Designing an antibody against the Bacillaceae RNA-binding protein EJF36_00640

The surface covered on EJF36_00640 is a patchwork of strand, helix and loop, where hydrophobic side chains lie among polar residues and exposed backbone. The binder is an antibody Fv. All structures and binding effects described here are computed, not measured.

Target sequence: MSYEKVSQASKIIIGTKQTVKALKHGEVAEVLVAKDANQSLTVKVVSVAKEQNIPVTIVDSMKKLGKVSGIEVGAATVAILR

Starting antibody: VH: QVQLQESGPGLVAPSQSLSITCTVSGFSLSKLAVNWVRQPPGKGLEWLGMIIRNDGTYYNSALKSRLSISKDNSKSQVFLKMNSLHTDDTARYYCARAGNGGFAYWGQGTTLTVSS VL: DIVLTQSPASLSASVGETVTITCRASGNINDFLAWYQQKQGKSPQLLVYSASSLADGVPSRFSGSGSGTQYSLKINSLQPEDFGSYYCQHYYDGSYTFGGGTKLEIK

This is the structural model for those sequences.
């Protein structure tokens, strides 16, 4: 139910750069990454999340991830905040 | 049907603040993000920022220090505020919503003139 | 921030011709690119999303292509109603930017 977690989350961050920043500030509970995103886009956020022992969930579609975030454009990375 | 409509002051003096309202219908601000875009006369489109369903805000980095986006879900209204206006801020201001992977829904825009 | 460079800035063409407008991104945007048409005095209208997907109601003479950092909008068999301005936009990763625009004049 990975997409549902995003749609039900009270606070989210959209985007790889903003997620990396939030990770470094200790604000992130979970990171979701779309597997159809180019790995060059997402490798940094996965690395930083692993360094911080934050769960990384892989989902299958950027389009679906953007949709459940309410932006209706694709998203490579979404963070659920603490 | 999805509709967005902007309303604003029309004319504002330099150094003052802008406040523009986007009133939406046909969708819920508790579920979907709204974007702000402006267009100076004779020039191109400039994305200003967005507010997402949980009040998260994202801004054009060049304008971030002067922008504030907020909303009232119960009134179906999104607010754009911009401080320290310059004559270069003269533009048509639009609110827009994405659909199917691009900004599919636009308001008609409201013109702001910044002049003495 | 990723910058979009759109070319040409202006273009004149005759009805029935085929034109191509290009959009170059300063970094890989992974097909998170849209194209818009704007007629004078009107709001922009979405033509293409996800680099190559045609928006509902857009004539098939419009097509988008490209990947990575280089994208194109092609208009086959220009019609009088196609004159106006065209913009590309990326919506990669929570930051959005428009290209500088291309003004298409029909002769």
């Amino acid at each position: 139910m990975s997409y549902e977690k995003v749609s039900q989350a009270s606070k989210i961050i959209i985007g790889t750069k903003q997620t990396v920043k939030a990770l470094k500030h200790g604000e992130v509970a979970e990171v979701l990454v779309a597997k159809d995103a180019n790995q060059s886009l997402t490798v940094k956020v996965v690395s930083v999340a692993k360094e911080q022992n934050i769960p990384v969930t892989i989902v299958d579609s950027m389009k679906k991830l953007g949709k459940v975030s309410g932006i209706e454009v694709g998203a490579a990375t979404v963070a659920i905040l603490r | 049907q999805v509709q967005l409509q902007e309303s604003g002051p029309g004319l504002v003096a330099p150094s003052q603040s802008l406040s523009i309202t986007c009133t939406v219908s046909g969708f819920s601000l508790s579920k979907l993000a709204v974007n702000w875009v402006r267009q100076p006369p004779g020039k191109g489109l400039e994305w200003l920022g967005m507010i997402i369903r949980n009040d998260g805000t994202y801004y054009n980095s060049a304008l971030k220090s002067r922008l504030s986006i907020s909303k009232d879900n119960s009134k179906s209204q999104v607010f754009l505020k911009m401080n320290s206006l310059h004559t270069d801020d003269t533009a048509r201001y639009y609110c827009a919503r994405a659909g199917n992977g691009g900004f599919a829904y636009w308001g008609q825009g409201t013109t702001l003139t910044v002049s003495s | 921030d990723i910058v979009l460079t759109q070319s040409p800035a202006s273009l004149s063409a005759s009805v029935g011709e085929t034109v191509t407008i290009t959009c170059r991104a300063s970094g890989n945007i992974n097909d998170f690119l849209a194209w818009y048409q704007q007629k004078q005095g009107k709001s922009p209208q979405l033509l293409v999303y996800s680099a190559s997907s045609l928006a509902d109601g857009v004539p098939s003479r419009f097509s988008g292509s490209g990947s990575g950092t280089q994208y194109s909008l092609k208009i086959n068999s220009l019609q009088p109603e196609d004159f106006g301005s065209y913009y590309c936009q990326h919506y990669y990763d929570g930051s959005y930017t428009f290209g500088g625009g291309t003004k298409l004049e029909i002769k």

The prefixes H: and L: mark the antibody's heavy and light chains, each numbered sequentially; unprefixed residues belong to the target. Each design is built on and compared with the current lead, initially the starting antibody.

1. Problem: What follows from changing H:isoleucine 52 to tryptophan, H:arginine 53 to leucine and L:aspartate 93 to tyrosine? Solution: Predicted affinity decreases sharply, and no reliable complex emerges. In the lead, H:Ile52 rests against Ile12 and Ile14, H:Arg53 hydrogen-bonds to the backbone of Val6, Val68 and Ser69, and L:Asp93 bonds to Thr16. Leucine's side chain cannot donate hydrogen bonds, which may contribute.

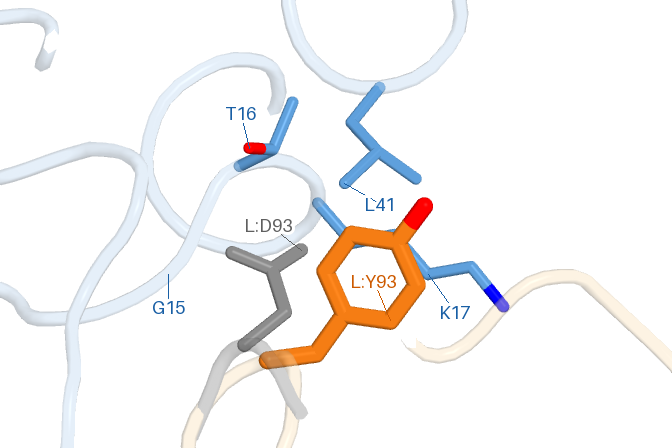
L:Aspartate 93 to tyrosine, overlaid on the earlier pose near Gly15, Thr16 and Lys17, with the old side chain gray, the new one orange and target residues blue. In every panel, a dashed line is a polar contact in that particular model; some don't hold up in repeat predictions, and the text doesn't count them.

2. Problem: How do H:isoleucine 52 to phenylalanine and H:glycine 99 to asparagine fare? Solution: The design is predicted to bind far more weakly, with its placement uncertain. H:Gly99 only grazes Glu72, so suspicion falls on the ring, which may fit Ile12 and Ile14 less well than branched isoleucine.

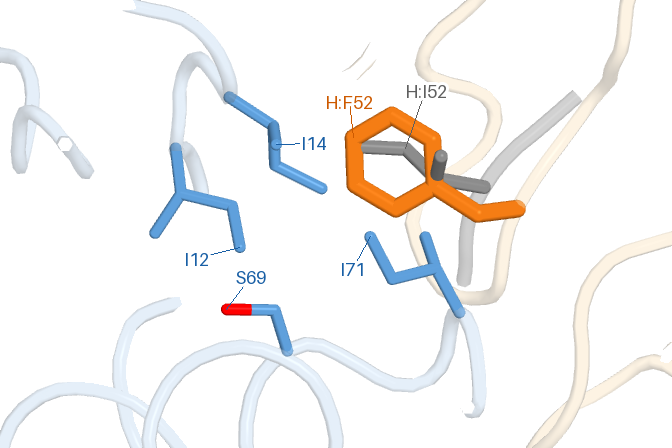
H:Isoleucine 52 to phenylalanine beside Ile12 and Ile14.

3. Problem: What about H:glycine 101 to leucine, H:glycine 102 to aspartate and L:tyrosine 91 to phenylalanine? Solution: The predicted effect is strongly negative, and the model finds no dependable pose. The lead's H:Gly101 bonds backbone to backbone with Glu72, H:Gly102 skims Glu72 and Val73, and L:Tyr91 leans on Val73. Aspartate near Glu72 could introduce repulsion.

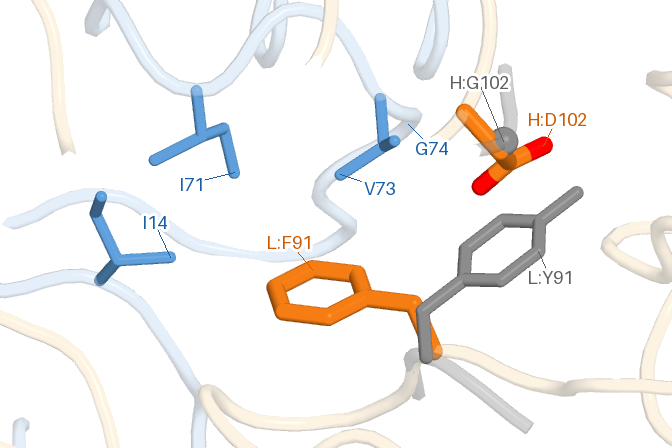
L:Tyrosine 91 to phenylalanine and H:glycine 102 to aspartate near Ile71 and Val73.

4. Problem: What happens on changing L:asparagine 28 to arginine, L:asparagine 30 to valine and L:tyrosine 96 to glutamate? Solution: These substitutions are predicted to impair binding severely, leaving no trustworthy complex. Both asparagines brush the loop around Asn38, while L:Tyr96 covers Val73. Putting a charge against that hydrophobic side chain is plausibly costly.

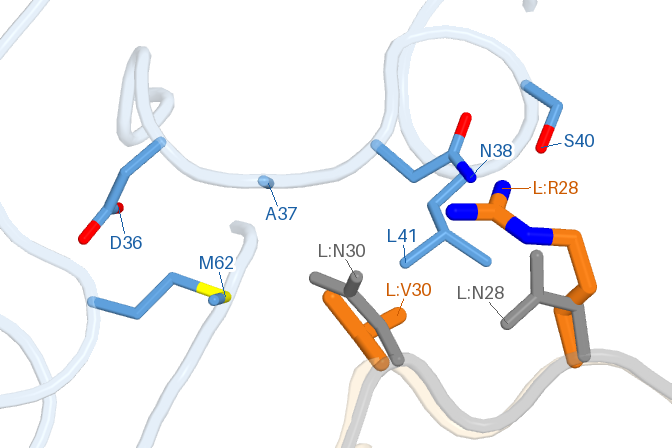
L:Asparagine 30 to valine and L:asparagine 28 to arginine, overlaid on the earlier pose near Asn38 and Met62.

5. Problem: Where do H:asparagine 54 to phenylalanine and H:glycine 99 to arginine take the design? Solution: Predicted affinity decreases. H:Phe54 meets Ala9 and Ser10 instead of Lys11, and neighboring H:Arg53 lets go of Ser69. H:Arg99, like glycine, hardly reaches Glu72. The ring may disturb CDR-H2.

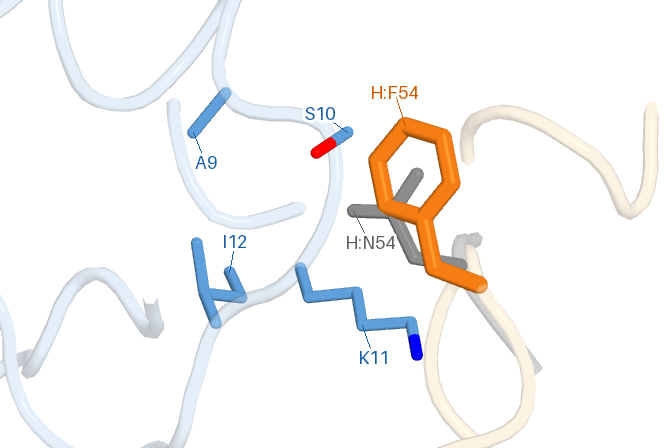
H:Asparagine 54 to phenylalanine beside Ala9, Ser10 and Lys11.

6. Problem: What comes of H:alanine 33 to leucine and H:alanine 98 to glycine? Solution: The pair is predicted to diminish binding greatly, and the pose becomes unreliable. In the lead, H:Ala33 lies against Ile71 and shares a backbone hydrogen bond with Gly70, while H:Ala98 touches Glu72. Leucine may crowd this close approach, and glycine gives up a methyl group.

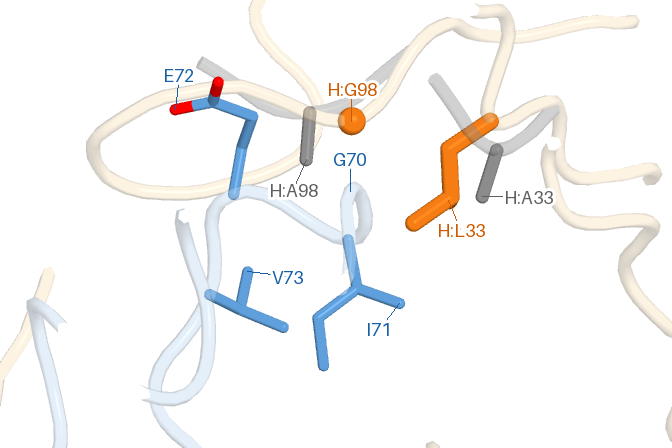
H:Alanine 33 to leucine and H:alanine 98 to glycine, overlaid on the earlier pose near Gly70, Ile71 and Glu72.

7. Problem: How do L:isoleucine 29 to phenylalanine and L:tyrosine 92 to phenylalanine fare? Solution: Predicted affinity increases substantially, and this design becomes the current lead. L:Phe92 keeps tyrosine's contact with Leu41, which position 29 now grazes. L:Asn30 settles against Met62 and L:Phe32 against Val73, although H:Arg53 and L:Asp93 each give up some hydrogen bonding. Better hydrophobic packing may explain the gain, but neither substitution is tested alone.

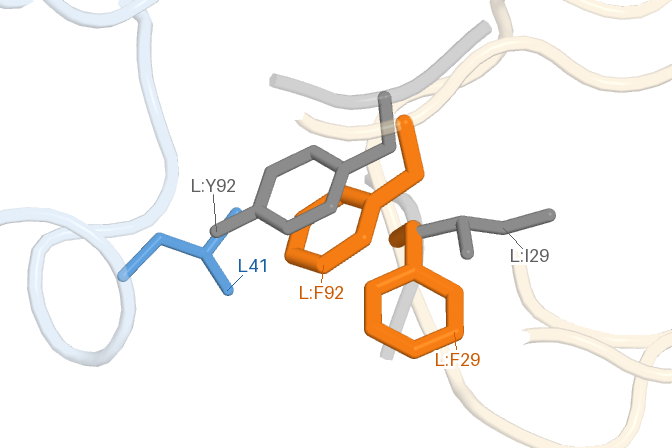
L:Tyrosine 92 to phenylalanine and L:isoleucine 29 to phenylalanine beside Leu41.

8. Problem: What follows from H:tyrosine 58 to leucine, L:phenylalanine 32 to tyrosine and L:tyrosine 96 to isoleucine? Solution: The design is predicted to bind much more weakly. H:Leu58 retains Gln18 but loses tyrosine's packing on Ile14 and hydrogen bond to its backbone. L:Tyr32 and L:Ile96 both lose touch with Val73. A new salt bridge from L:Asp1 to Lys17 apparently cannot compensate.

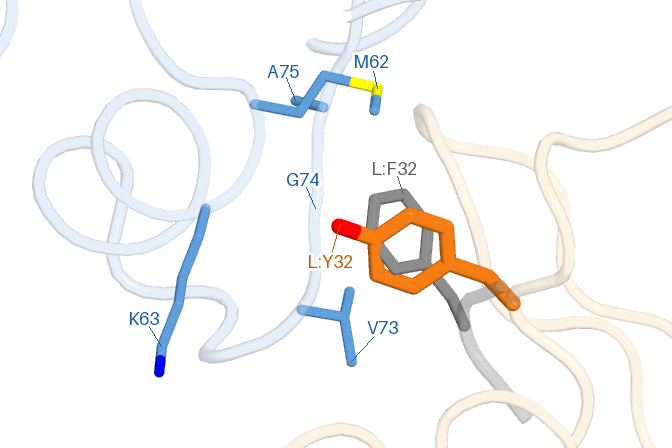
L:Phenylalanine 32 to tyrosine near Met62, Val73 and Gly74.

9. Problem: What do L:asparagine 30 to phenylalanine and L:tyrosine 91 to arginine do? Solution: The predicted effect is markedly negative. Yet L:Phe30 adds Ala37 and Asn38 to its Met62 contact, and L:Arg91 stays on Val73 while bonding to the Ile71 backbone. The contacts do not explain the loss, though burying arginine's charge might.

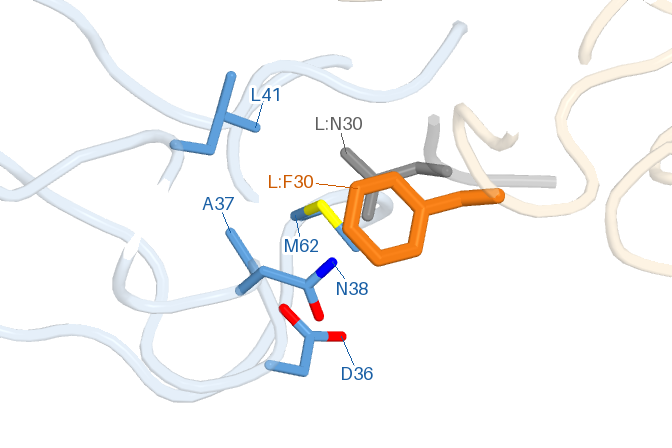
L:Asparagine 30 to phenylalanine near Ala37, Asn38 and Met62.

10. Problem: What about L:phenylalanine 29 to methionine, L:tyrosine 91 to isoleucine and L:aspartate 93 to tyrosine? Solution: Predicted affinity decreases steeply, and the antibody docks differently. Position 93 leaves Gly15, Thr16 and Lys17 for a patch including Val33, Val43 and Ile58. L:Ile91 trades Val73 for a backbone bond to Gln39, and L:Met29 makes no lasting contact. The original polar anchor may help fix the orientation.

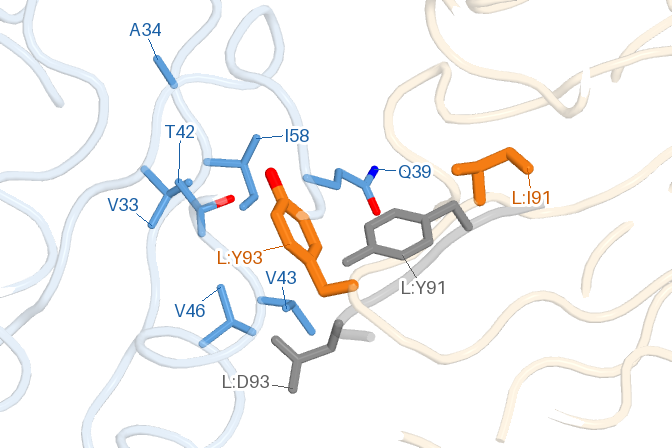
L:Aspartate 93 to tyrosine and L:tyrosine 91 to isoleucine, with the designs superposed near Val33, Gln39 and Val43.

11. Problem: What results from H:arginine 53 to leucine with L:phenylalanine 29 to methionine? Solution: This pair is predicted to impair binding heavily, with no settled pose. Leucine cannot reproduce arginine's bonds to the Val6 and Ala9 backbone, a likely cost, and methionine replaces the ring near Leu41.

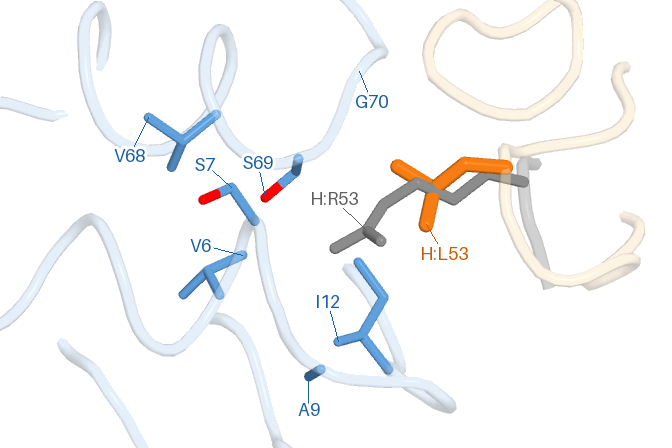
H:Arginine 53 to leucine near Val6, Ala9 and Val68.

12. Problem: How do H:leucine 32 to proline and L:aspartate 93 to glycine fare? Solution: The predicted effect is strongly negative, and the binding mode is unresolved. Proline may distort the loop where H:Leu32 meets Gly70 and Glu72. Glycine removes the carboxylate, which accepts hydrogen bonds from the Thr16 and Lys17 backbone.

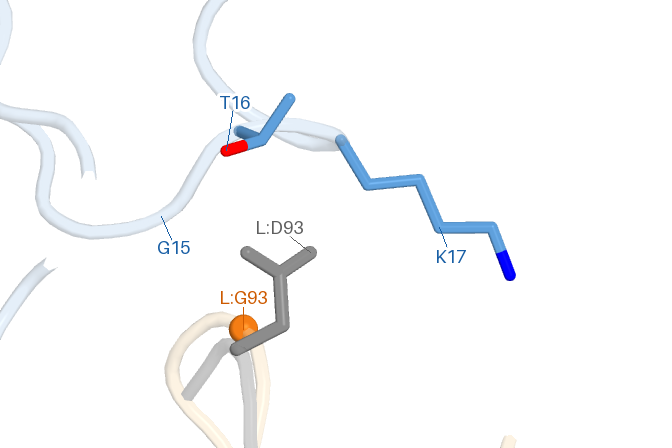
L:Aspartate 93 to glycine beside Gly15, Thr16 and Lys17.

13. Problem: What happens with H:isoleucine 52 to tyrosine and H:glycine 101 to alanine? Solution: Predicted affinity decreases considerably. H:Tyr52 keeps Ile12 and Ile14 and adds a bond to the Ile12 backbone, while H:Ala101 preserves the backbone bond with Glu72. These contacts leave the decline unexplained.

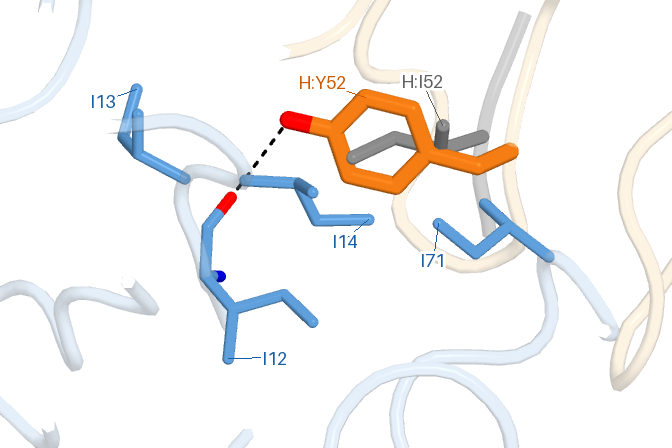
H:Isoleucine 52 to tyrosine beside Ile12 and Ile14.

14. Problem: What comes of L:phenylalanine 29 to histidine, L:tyrosine 91 to glutamate and L:aspartate 93 to serine? Solution: The design is predicted to bind far more weakly and lacks a credible pose. More polar residues replace the rings near Leu41 and Val73, and serine may be a poor stand-in for the carboxylate at Thr16 and Lys17.

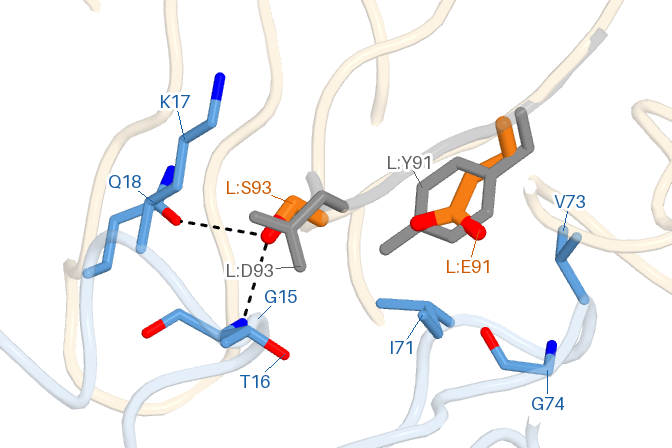
L:Aspartate 93 to serine and L:tyrosine 91 to glutamate near Thr16, Lys17 and Val73.

15. Problem: What do H:asparagine 54 to aspartate and L:phenylalanine 92 to methionine do? Solution: Together they are predicted to improve binding, and the design becomes the current lead. H:Asp54 keeps the Lys11 contact and the bond to the Ile12 backbone, and L:Met92 stays on Leu41. H:Arg53 gains Ile12 packing and a bond to the Val68 backbone, while L:Asn30 bonds to the Asn38 backbone. Aspartate's charge may suit Lys11, although no salt bridge appears.

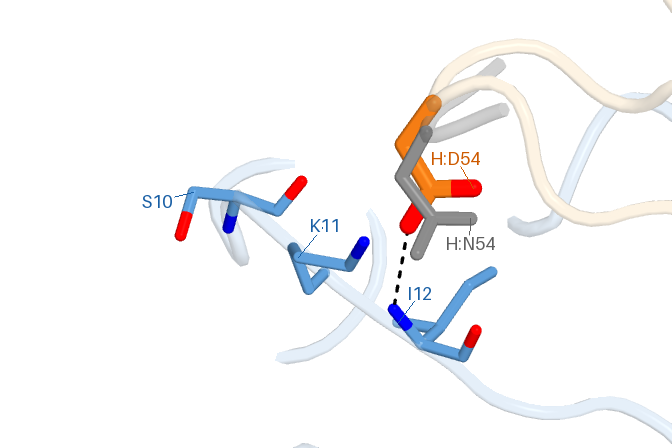
H:Asparagine 54 to aspartate beside Lys11 and Ile12.

16. Problem: What follows from H:arginine 53 to asparagine, H:tyrosine 58 to isoleucine and H:alanine 98 to tyrosine? Solution: They are predicted to diminish binding drastically, with no dependable placement. Asparagine is probably too short to span the backbone of Val6, Ala9 and Val68. Isoleucine lacks the hydroxyl that bonds to Ile14, and tyrosine may crowd Glu72.

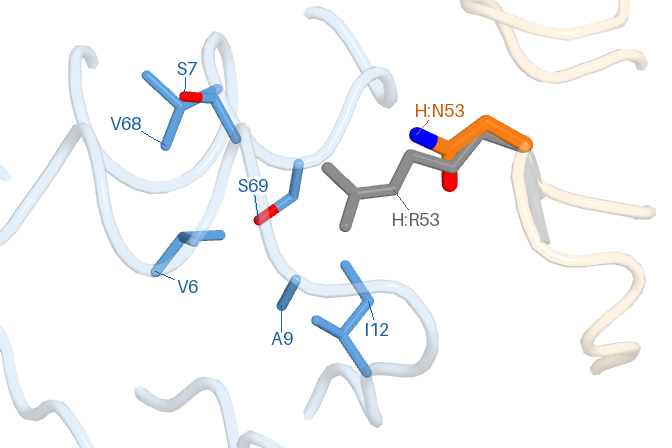
H:Arginine 53 to asparagine, overlaid on the earlier pose near Val6, Ala9 and Val68.

17. Problem: What about H:lysine 31 to arginine, H:isoleucine 52 to tyrosine and H:glycine 99 to arginine? Solution: Predicted affinity decreases sharply. The new arginines, like their predecessors, only skim Gly70 and Glu72. H:Tyr52 again adds a bond to the Ile12 backbone, while H:Arg53 loses its Ile12 packing. Every design with a ring at 52 scores poorly, suggesting a shape mismatch, though other substitutions always accompany it.

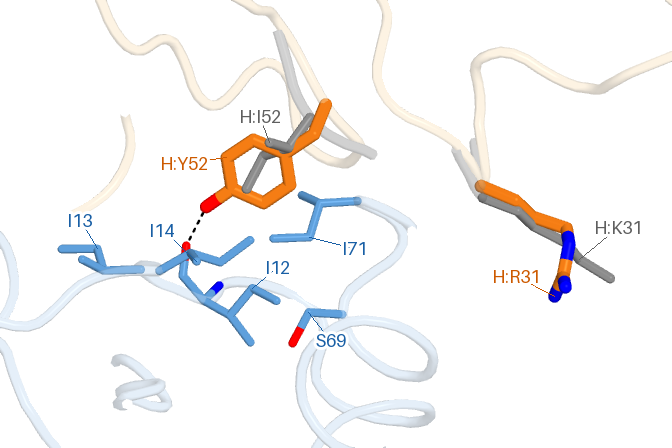
H:Isoleucine 52 to tyrosine and H:lysine 31 to arginine near Ile12, Ile14 and Ser69.

18. Problem: How do H:glycine 101 to aspartate, L:glycine 94 to methionine and L:tyrosine 96 to phenylalanine fare? Solution: The design is predicted to bind more tightly and becomes the current lead. H:Asp101 keeps the backbone bond with Glu72 and adds a salt bridge to Lys63. L:Met94 covers Ile14 and Gly15, where glycine made no lasting contact, and L:Phe96 firms up a glancing contact with Val73. These gains seem to outweigh some lost packing elsewhere and the approach of H:Lys64 to like-charged Lys21.

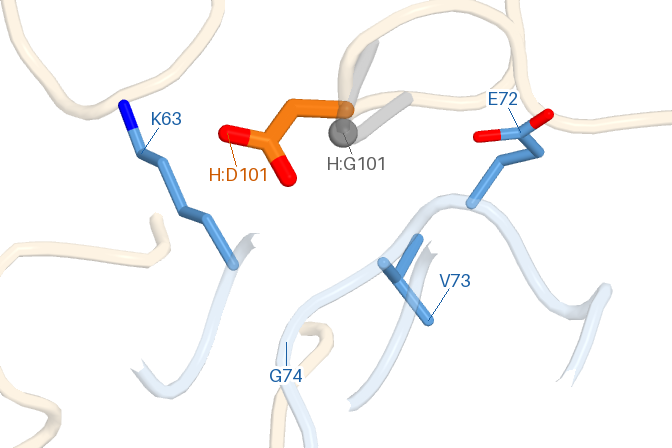
H:Glycine 101 to aspartate near Lys63 and Glu72.

Design 18 is the best overall, with a confidently modelled interface and a predicted affinity far above that of the start. It carries H:Asp54, H:Asp101, L:Phe29, L:Met92, L:Met94 and L:Phe96.

Final antibody: VH: QVQLQESGPGLVAPSQSLSITCTVSGFSLSKLAVNWVRQPPGKGLEWLGMIIRDDGTYYNSALKSRLSISKDNSKSQVFLKMNSLHTDDTARYYCARAGNDGFAYWGQGTTLTVSS VL: DIVLTQSPASLSASVGETVTITCRASGNFNDFLAWYQQKQGKSPQLLVYSASSLADGVPSRFSGSGSGTQYSLKINSLQPEDFGSYYCQHYMDMSFTFGGGTKLEIK

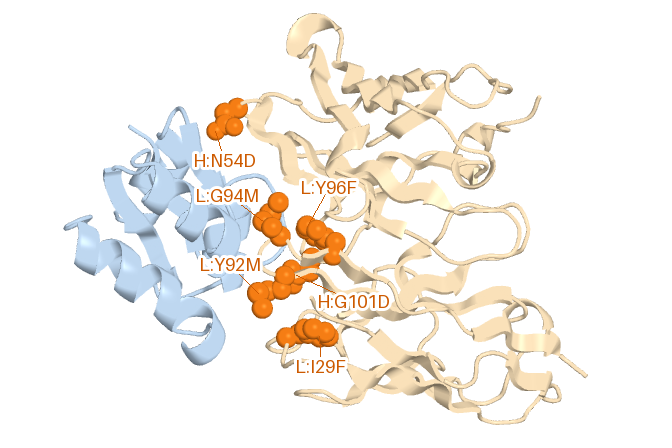
The whole complex, with the target pale blue, the antibody pale orange and side chains that differ from the start as orange spheres.

What does this target want? Because substitutions come in groups, preferences at single positions remain inferences. The predictions favor polar anchors on exposed backbone: long H:Arg53 reaching Val6, Ala9 and Val68, the H:Tyr58 hydroxyl at Ile14, and the L:Asp93 carboxylate around Thr16. They also favor aspartate at H:54 beside Lys11 and at H:101 beside Lys63.

Among these anchors, they favor well-fitted hydrophobic side chains: H:Ile52 and L:Met94 on Ile14, L:Tyr91 and L:Phe96 on Val73, L:Phe32 on Met62, and L:Met92 on Leu41 with L:Phe29 nearby. Small H:Ala33 and H:Ala98 suit the close approach to Gly70, Ile71 and Glu72. The predictions argue against rings at H:52 or H:54, bulk at those alanines, charges facing Val73, and giving up a polar anchor.